# Fitting an antibody around a tryptophan on a thioredoxin-like fold

A tryptophan sits in a loop of this target, a bacterial thioredoxin-like fold domain-containing protein, just ahead of a cysteine and a proline. Its broad ring is surrounded by residues from both chains of the binder, an antibody Fv.

Target sequence: MSKKVQLLVSQWCPTCPQAEQVWQRIAEETDAELEILDVAQRPGRDIIARLMIRSVPATVIDDRLTFVGVPDPKEALAAVQTADAHPQTA

Starting antibody: VH: EVQLVQSGAEVKKPGASVKVSCKASGYTFTDYIMHWVRQAPGQGLEWIGGIIAGIGYTFYRRKFQGRVTMTADTSTSTVYMELSSLRSEDTAVYYCARQPLIFSEYIDYWGQGTLVTVSS VL: DVQVTQSPSSLSASVGDRVTITCRSSQSYPYDYTTIIVSWYLHKPGKAPQLLIYEDDERASGVPDRFSGSGSGTDFTLTISSLQPEDFATYYCQQLYNRQLTFGQGTKVEIK

This is the structural model for those sequences.
Amino acid sequence: MSKKVQLLVSQWCPTCPQAEQVWQRIAEETDAELEILDVAQRPGRDIIARLMIRSVPATVIDDRLTFVGVPDPKEALAAVQTADAHPQTA
Amino acid sequence: EVQLVQSGAEVKKPGASVKVSCKASGYTFTDYIMHWVRQAPGQGLEWIGGIIAGIGYTFYRRKFQGRVTMTADTSTSTVYMELSSLRSEDTAVYYCARQPLIFSEYIDYWGQGTLVTVSS
Amino acid sequence: DVQVTQSPSSLSASVGDRVTITCRSSQSYPYDYTTIIVSWYLHKPGKAPQLLIYEDDERASGVPDRFSGSGSGTDFTLTISSLQPEDFATYYCQQLYNRQLTFGQGTKVEIK
Repeated sequence: MSKKVQLLVSQWCPTCPQAEQVWQRIAEETDAELEILDVAQRPGRDIIARLMIRSVPATVIDDRLTFVGVPDPKEALAAVQTADAHPQTA
Repeated sequence: EVQLVQSGAEVKKPGASVKVSCKASGYTFTDYIMHWVRQAPGQGLEWIGGIIAGIGYTFYRRKFQGRVTMTADTSTSTVYMELSSLRSEDTAVYYCARQPLIFSEYIDYWGQGTLVTVSS
Repeated sequence: DVQVTQSPSSLSASVGDRVTITCRSSQSYPYDYTTIIVSWYLHKPGKAPQLLIYEDDERASGVPDRFSGSGSGTDFTLTISSLQPEDFATYYCQQLYNRQLTFGQGTKVEIK
């Protein structure tokens, strides 16, 4: 089952291009559905408010804040490939 | 509460430089973006560029690239804008203007403005 | 570069009139999942600009109910439902796109 990955960025964010590169590569190598969302536009602004996110870049996977900052590529890849391996019971 | 207090008016000759200051108070200086916006006589508002105060990252409108330098001093909560190679068309009121760092497309507070006059 | 065009450039109106100012962006976002947000400012001679409306339709603190914003896509509207003497000013819309803050050219509202 493909993951919805929403990468929250700002026009003023110097590290955001690195996060974009990480997720763009993962979207090329997987069936993950990537959206790059500017927090000063909709719906990025609405997601920031709803999830009370305080910094960018930030990665939301299936409506959950999953990474803050530029993610490690191996951890980011694992996060989209192991969705069924992490059903939450605790 | 939130205040942005700018340095006083300047009179300059063509070819000179001007450095305008904007002292911030009433908020966490390093969490915000400070923009500079000017208004020449009879003209509208024109964005010049901005600086992320906490890390010193700057971004300038292409028109001003090469002539403008913005800096921030976190110890005094002050942002500076220096415009070089002044021309008569640079005569304007210059405003500093604060943007919330993460949530916005807008400016929530403005400085009082600094008149810079460039004349022969 | 993005251009933001306001209409009209100026207008004259009487106290109590309904005033409508429009703002059009030359650029939409390239993605179907993103839409532009605008803000509006009031600027009186000798004073700093003042935030009026943000996020298309949210009034800034202390802004009277007679001011409202609306719109979507590339077309946005500021409405003053009943013009007051203190409302004569120049109004600017503004958007953020591609690392640029862009202001419209302004709409001067004069009271007859």

All structures and binding effects described here are computed predictions, not measurements. Numbering runs sequentially along each chain, and antibody residues are marked heavy or light. Each candidate is compared with the parent sequence, the best design up to that point.

## Heavy Gln99→Met / light Tyr29→Phe / light Ile37→Asn

What happens when a replacement in CDR-H3 joins two in CDR-L1? The combination is predicted to be harmful. In the parent sequence, heavy Gln99 rests against target Trp12, light Tyr29 hydrogen-bonds to target Asp38 and Gln41, and light Ile37 lies against target Gln41, Arg42 and Arg45. The candidate has no reliable modelled placement, and no single replacement can be blamed.

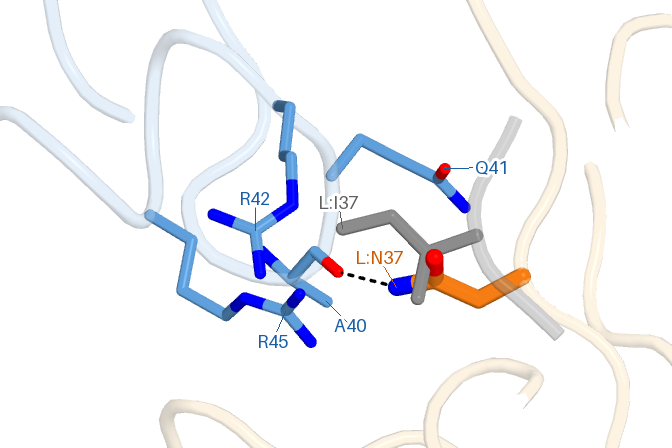
Light Ile37→Asn, with the old side chain gray, the new one orange, and target Ala40, Gln41, Arg42 and Arg45 blue. Throughout, dashed lines are the polar contacts of just the one model drawn; the discussion ignores those that don't recur across predictions.

## Light Arg99→His

Can histidine stand in for this CDR-L3 arginine? The candidate is predicted to bind more weakly. Light Arg99 lies along target Gln11 and hydrogen-bonds to it through both backbone and side chain. Where histidine would settle is uncertain, so the contacts offer no explanation.

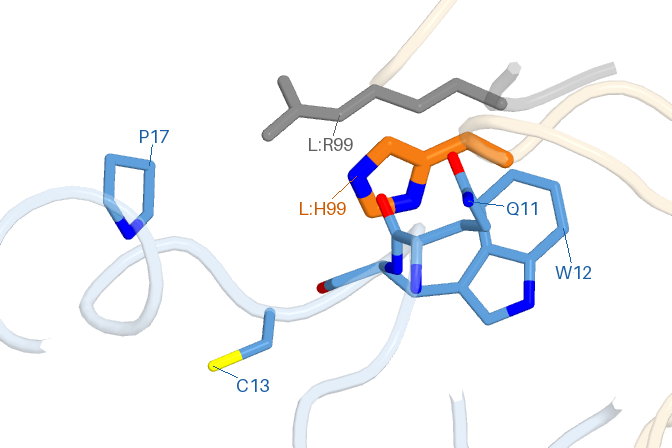
Light Arg99→His, laid onto the parent pose beside target Gln11, Trp12 and Cys13.

## Heavy Glu105→Leu

What if a CDR-H3 glutamate becomes hydrophobic leucine? The predicted effect is negative. Heavy Glu105 only grazes target Ala40, and the leucine version cannot be placed with confidence. A polar group may suit this spot, but so faint a contact does not establish that.

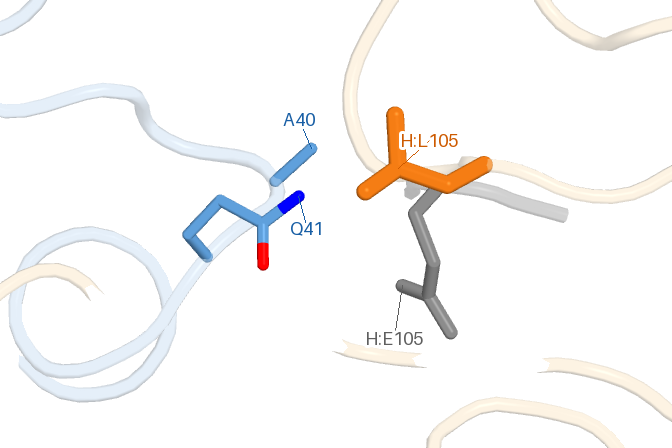
Heavy Glu105→Leu near target Ala40 and Gln41.

## Light Thr35→Lys

How does a positive charge fare at this CDR-L1 position? It is predicted to be harmless but brings no clear gain, so threonine stays. The backbone hydrogen bond to target Arg42 gives way to one with target Gln41, and the exchange may roughly balance out.

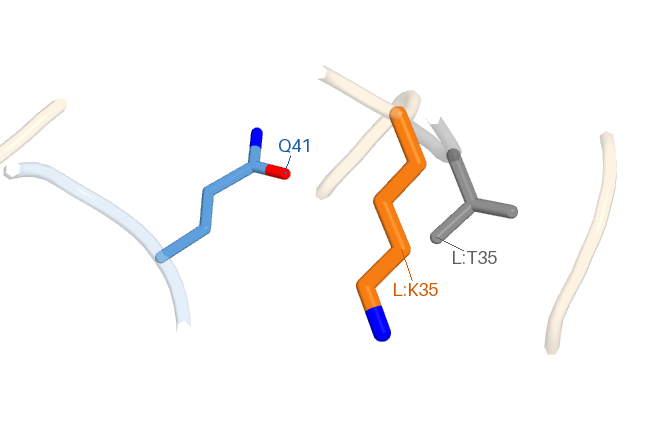
Light Thr35→Lys beside target Gln41, with the parent laid onto the new pose.

## Light Arg99→Gln

What does neutral glutamine do in place of the CDR-L3 arginine? This candidate is less likely to bind, by the model. Glutamine could in principle hydrogen-bond to target Gln11 as arginine does, but without a dependable structure the cause remains open.

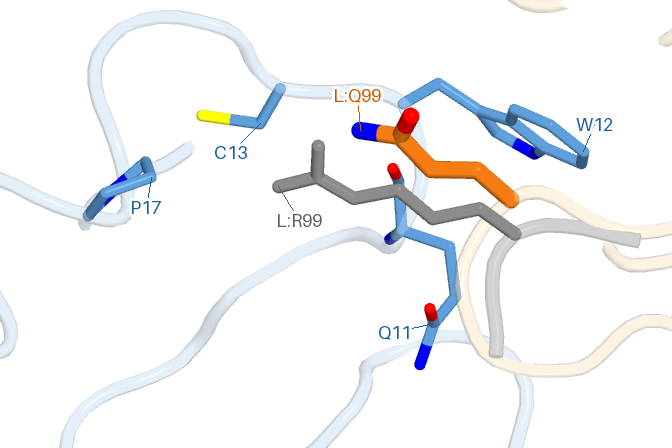
Light Arg99→Gln, laid onto the parent pose near target Gln11, Trp12 and Cys13.

## Light Tyr33→Arg / Thr34→Ala / Leu96→Tyr

What comes of changing CDR-L1 and CDR-L3 together? Binding is predicted to weaken. In the parent sequence, light Tyr33 touches target Glu35 and Leu37, light Thr34 meets target Gln41, and light Leu96 leans on target Trp12. All three side chains change shape, which may disturb that packing, but the new arrangement is unresolved and their effects cannot be separated.

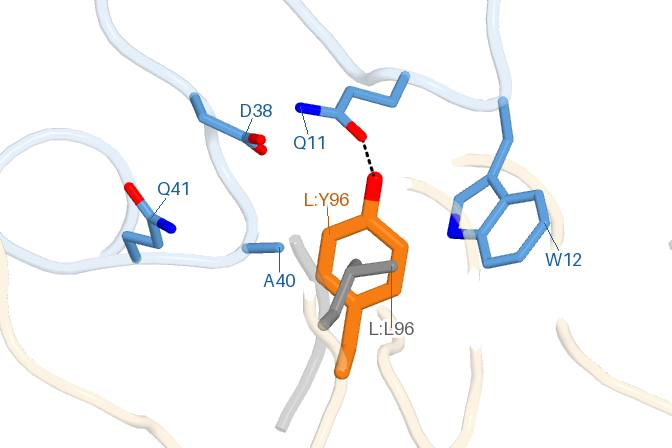
Light Leu96→Tyr among target Gln11, Trp12, Ala40 and Gln41.

## Light Tyr29→Phe

What if this CDR-L1 tyrosine simply loses its hydroxyl? The replacement is predicted to be helpful and enters the parent sequence. The hydrogen bonds to target Asp38 and Gln41 disappear, while the ring stays against Gln41. Nearby, light Tyr31 takes over contact with target Leu37 from light Tyr33 and bonds to the backbone of target Ile36.

A hydroxyl must shed water to enter an interface, and its bonds here may not repay that cost. The earlier loss with light Phe29 probably involves its companion replacements.

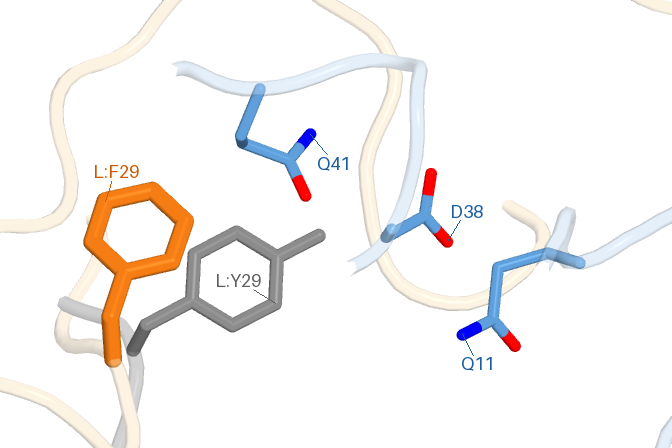
Light Tyr29→Phe beside target Gln11, Asp38 and Gln41.

## Heavy His35→Asp / Ile55→Val / Leu101→Tyr

How does the antibody respond to a replacement in each heavy CDR? The predicted effect is strongly negative. Heavy His35 presses against target Trp12, while heavy Ile55 and Leu101 only brush target Pro14 and Trp12, respectively. Burying aspartate's charge beside the tryptophan could be costly, but that replacement is not tested alone and no trustworthy complex emerges.

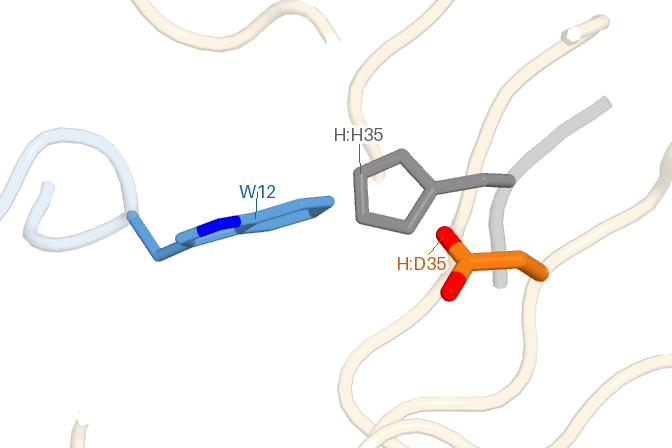
Heavy His35→Asp next to target Trp12.

## Heavy Phe103→Ile

What follows when a CDR-H3 ring becomes a smaller, branched side chain? The candidate is predicted to bind more tightly and becomes the parent sequence. Phenylalanine touches target Ile48, Ile53, Arg54 and Ser55. Isoleucine gives up Ile53, keeps the rest, reaches target Val39 and Val56, and adds a hydrogen bond from its backbone to target Arg45. Its shape seems to let the loop settle more snugly into this largely aliphatic patch.

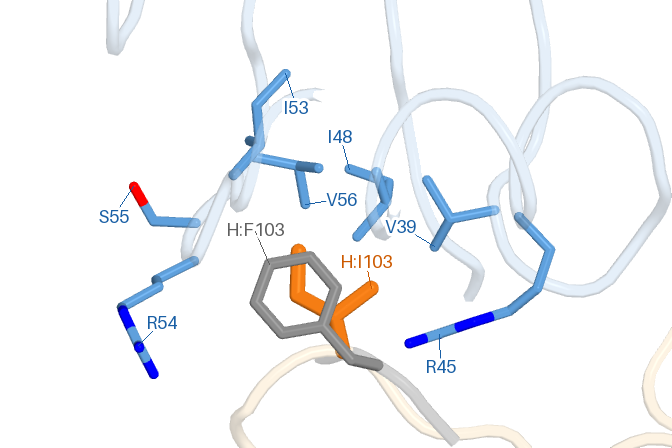
Heavy Phe103→Ile among target Val39, Arg45, Ile48, Arg54 and Val56.

## Light Ile37→Gln

Does polar glutamine suit this CDR-L1 position? It is predicted to be very harmful. Light Ile37 nestles among target Ala40, Gln41, Arg42 and Arg45, whereas the glutamine version finds no convincing placement. Glutamine and arginine have hydrocarbon stems beneath their polar tips, so this part of the target may favor a hydrophobic partner despite its polar sequence.

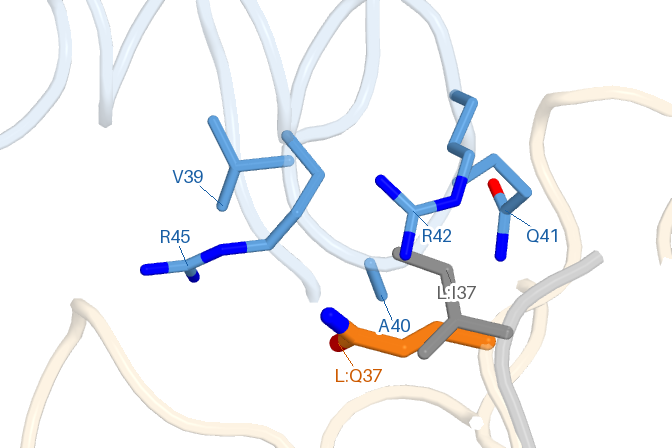
Light Ile37→Gln, laid onto the parent pose among target Ala40, Gln41, Arg42 and Arg45.

## Light Thr35→Lys on the updated parent sequence

How does this lysine fare alongside light Phe29 and heavy Ile103? Now the candidate is predicted to bind far more weakly. The backbone hydrogen bond with target Arg42 survives, and heavy Ile33 even regains contact with target Trp12, so the contacts do not account for the drop. A replacement tolerated in one sequence need not be tolerated in a close relative.

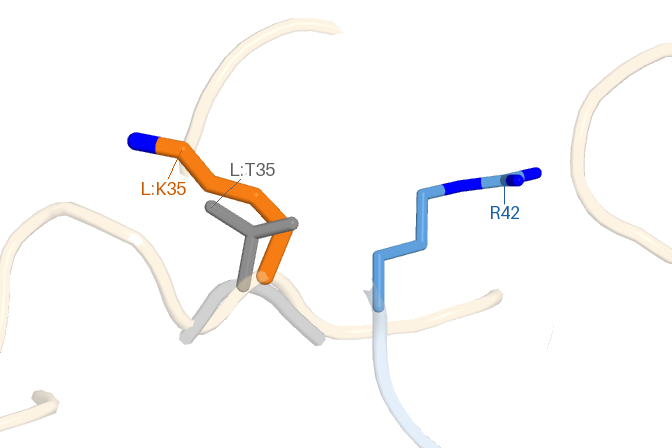
Light Thr35→Lys beside target Arg42.

## Light Leu96→Trp

What does tryptophan do in place of this CDR-L3 leucine? By the model, binding becomes much less likely. Leucine touches target Gln11, Trp12 and Ala40, and its backbone bonds to target Gln41. Tryptophan retains only the Trp12 contact, and light Tyr97 also loses target Gln41. The larger ring may wedge the surfaces apart.

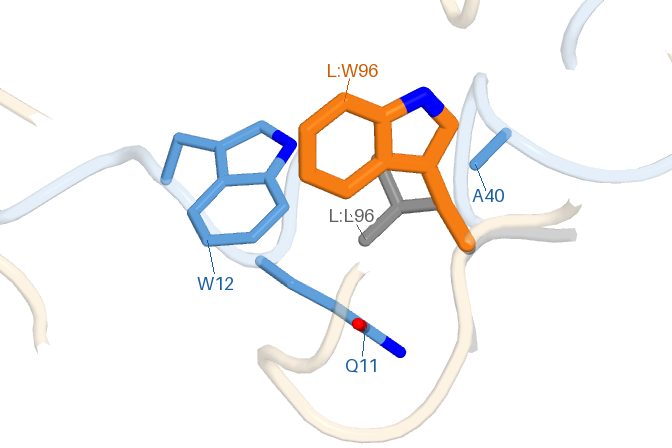
Light Leu96→Trp against target Gln11, Trp12 and Ala40.

## Light Arg99→Thr

And if the CDR-L3 arginine becomes a short threonine? The replacement is predicted to be harmful. Threonine touches target Gln11 and Trp12, and the backbone hydrogen bond moves from the former to the latter. Elsewhere, heavy Trp47 loses target Trp12 and heavy Ile52 loses target Pro14, so the cost may lie in how the whole antibody sits.

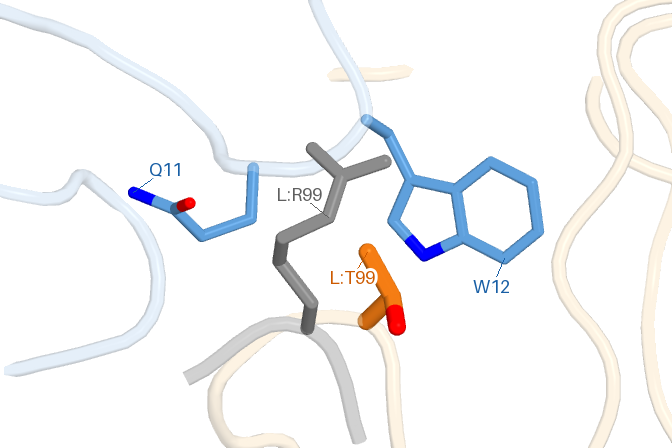
Light Arg99→Thr beside target Gln11 and Trp12.

## Light Ile37→Tyr

How does an aromatic ring compare with this CDR-L1 isoleucine? Much weaker binding is predicted. Isoleucine fits against target Ala40, Gln41, Arg42 and Arg45, while tyrosine yields no well-defined complex. Together with the glutamine result, this suggests a need for a side chain that is both compact and nonpolar.

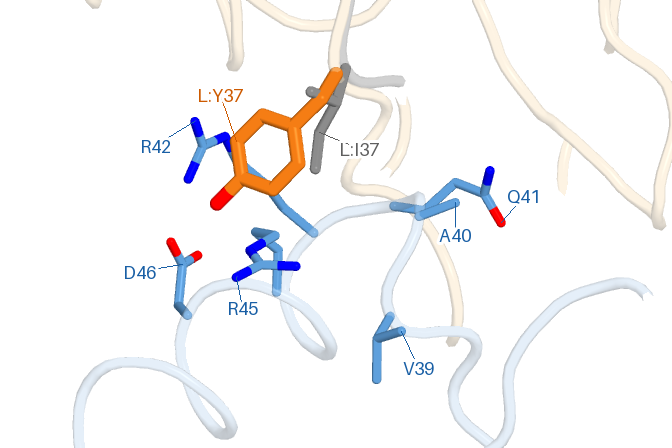
Light Ile37→Tyr, laid onto the parent pose near target Ala40, Gln41, Arg42 and Arg45.

## Heavy Tyr57→Glu

What happens when a CDR-H2 tyrosine becomes glutamate? The predicted effect is large and negative. Tyrosine lies against target Trp12 and Pro14, but glutamate makes no lasting contact with the target. Aromatic faces pair well with proline and tryptophan rings, and a flexible, charged side chain probably cannot supply that surface.

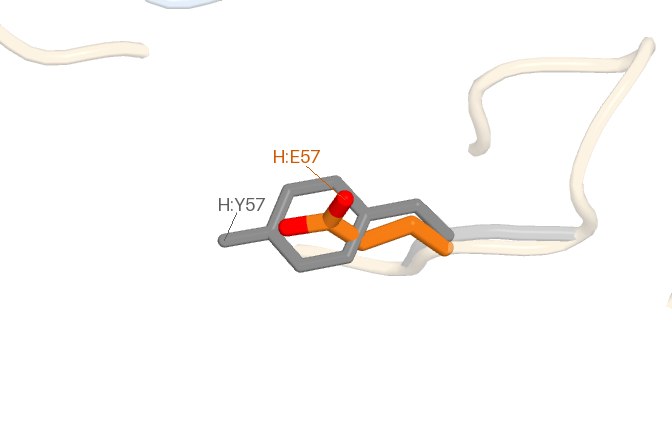
Heavy Tyr57→Glu, with the parent laid onto the new pose and no target residue close enough to draw.

## Light Leu96→Val / Arg99→His / Gln100→Thr

What do these three CDR-L3 replacements do together? They are predicted to be helpful, and all are carried forward. Light Val96 keeps leucine's packing against target Gln11, Trp12 and Ala40 but loses the backbone bond to target Gln41. Light His99 keeps arginine's backbone bond to target Gln11, adds a side-chain bond, and rests on that residue instead of Trp12. Light Thr100, like the glutamine before it, only skims target Trp12.

Across the interface, heavy Ile33 and Ile102 gain contact with target Trp12, and heavy Glu105 hydrogen-bonds to target Ser10. The smaller side chains may let the heavy chain move closer. Credit belongs to the group, especially since histidine alone is predicted to harm the starting antibody.

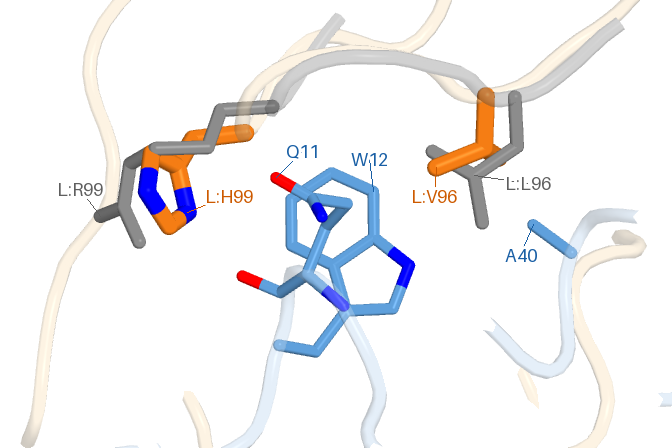
Light Leu96→Val / Arg99→His beside target Gln11, Trp12 and Ala40.

## The resulting antibody

The best design combines heavy Phe103→Ile with light Tyr29→Phe / Leu96→Val / Arg99→His / Gln100→Thr. By the model, it is far more likely to bind than the starting antibody, and its interface is predicted with confidence.

Final antibody: VH: EVQLVQSGAEVKKPGASVKVSCKASGYTFTDYIMHWVRQAPGQGLEWIGGIIAGIGYTFYRRKFQGRVTMTADTSTSTVYMELSSLRSEDTAVYYCARQPLIISEYIDYWGQGTLVTVSS VL: DVQVTQSPSSLSASVGDRVTITCRSSQSFPYDYTTIIVSWYLHKPGKAPQLLIYEDDERASGVPDRFSGSGSGTDFTLTISSLQPEDFATYYCQQVYNHTLTFGQGTKVEIK

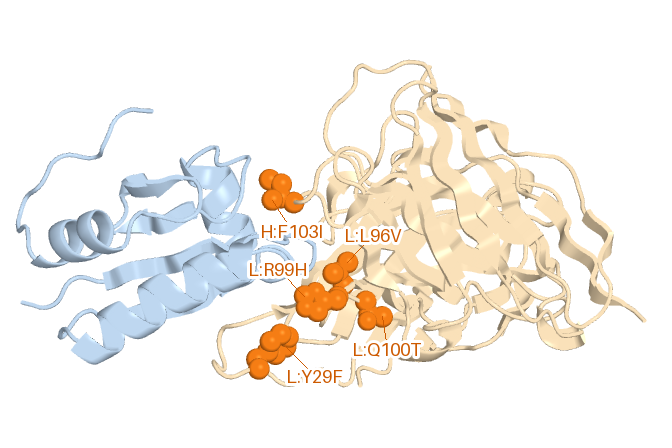
The whole final complex, with the target pale blue, the antibody pale orange and the side chains that differ from the start as orange spheres.

## What this target wants from a binder

The predictions favor an aromatic and aliphatic enclosure for target Trp12 and Pro14. Heavy Ile33, His35, Trp47, Phe59 and Ile102 join light Val96 and Leu101 around the tryptophan, while heavy Ile52 and Tyr57 cover the proline. Light position 96 suits a modest hydrophobic residue, with valine favored in the company of light His99 and Thr100.

Elsewhere, they favor isoleucine at heavy 103, against target Val39, Ile48 and Val56, and at light 37, against target Ala40, Gln41 and Arg45. Phenylalanine at light 29 suits target Gln41. Light Glu55 and Asp56 form modelled salt bridges with target Arg45 and Arg42, respectively, though neither is tested by replacement.

The predictions argue against glutamate at heavy 57, leucine at heavy 105, a large ring at light 96, and polar or bulky residues at light 37. Lysine at light 35 is neutral at best, and every lone replacement tried at light Arg99 is predicted to weaken binding, so that position is best judged together with its neighbors.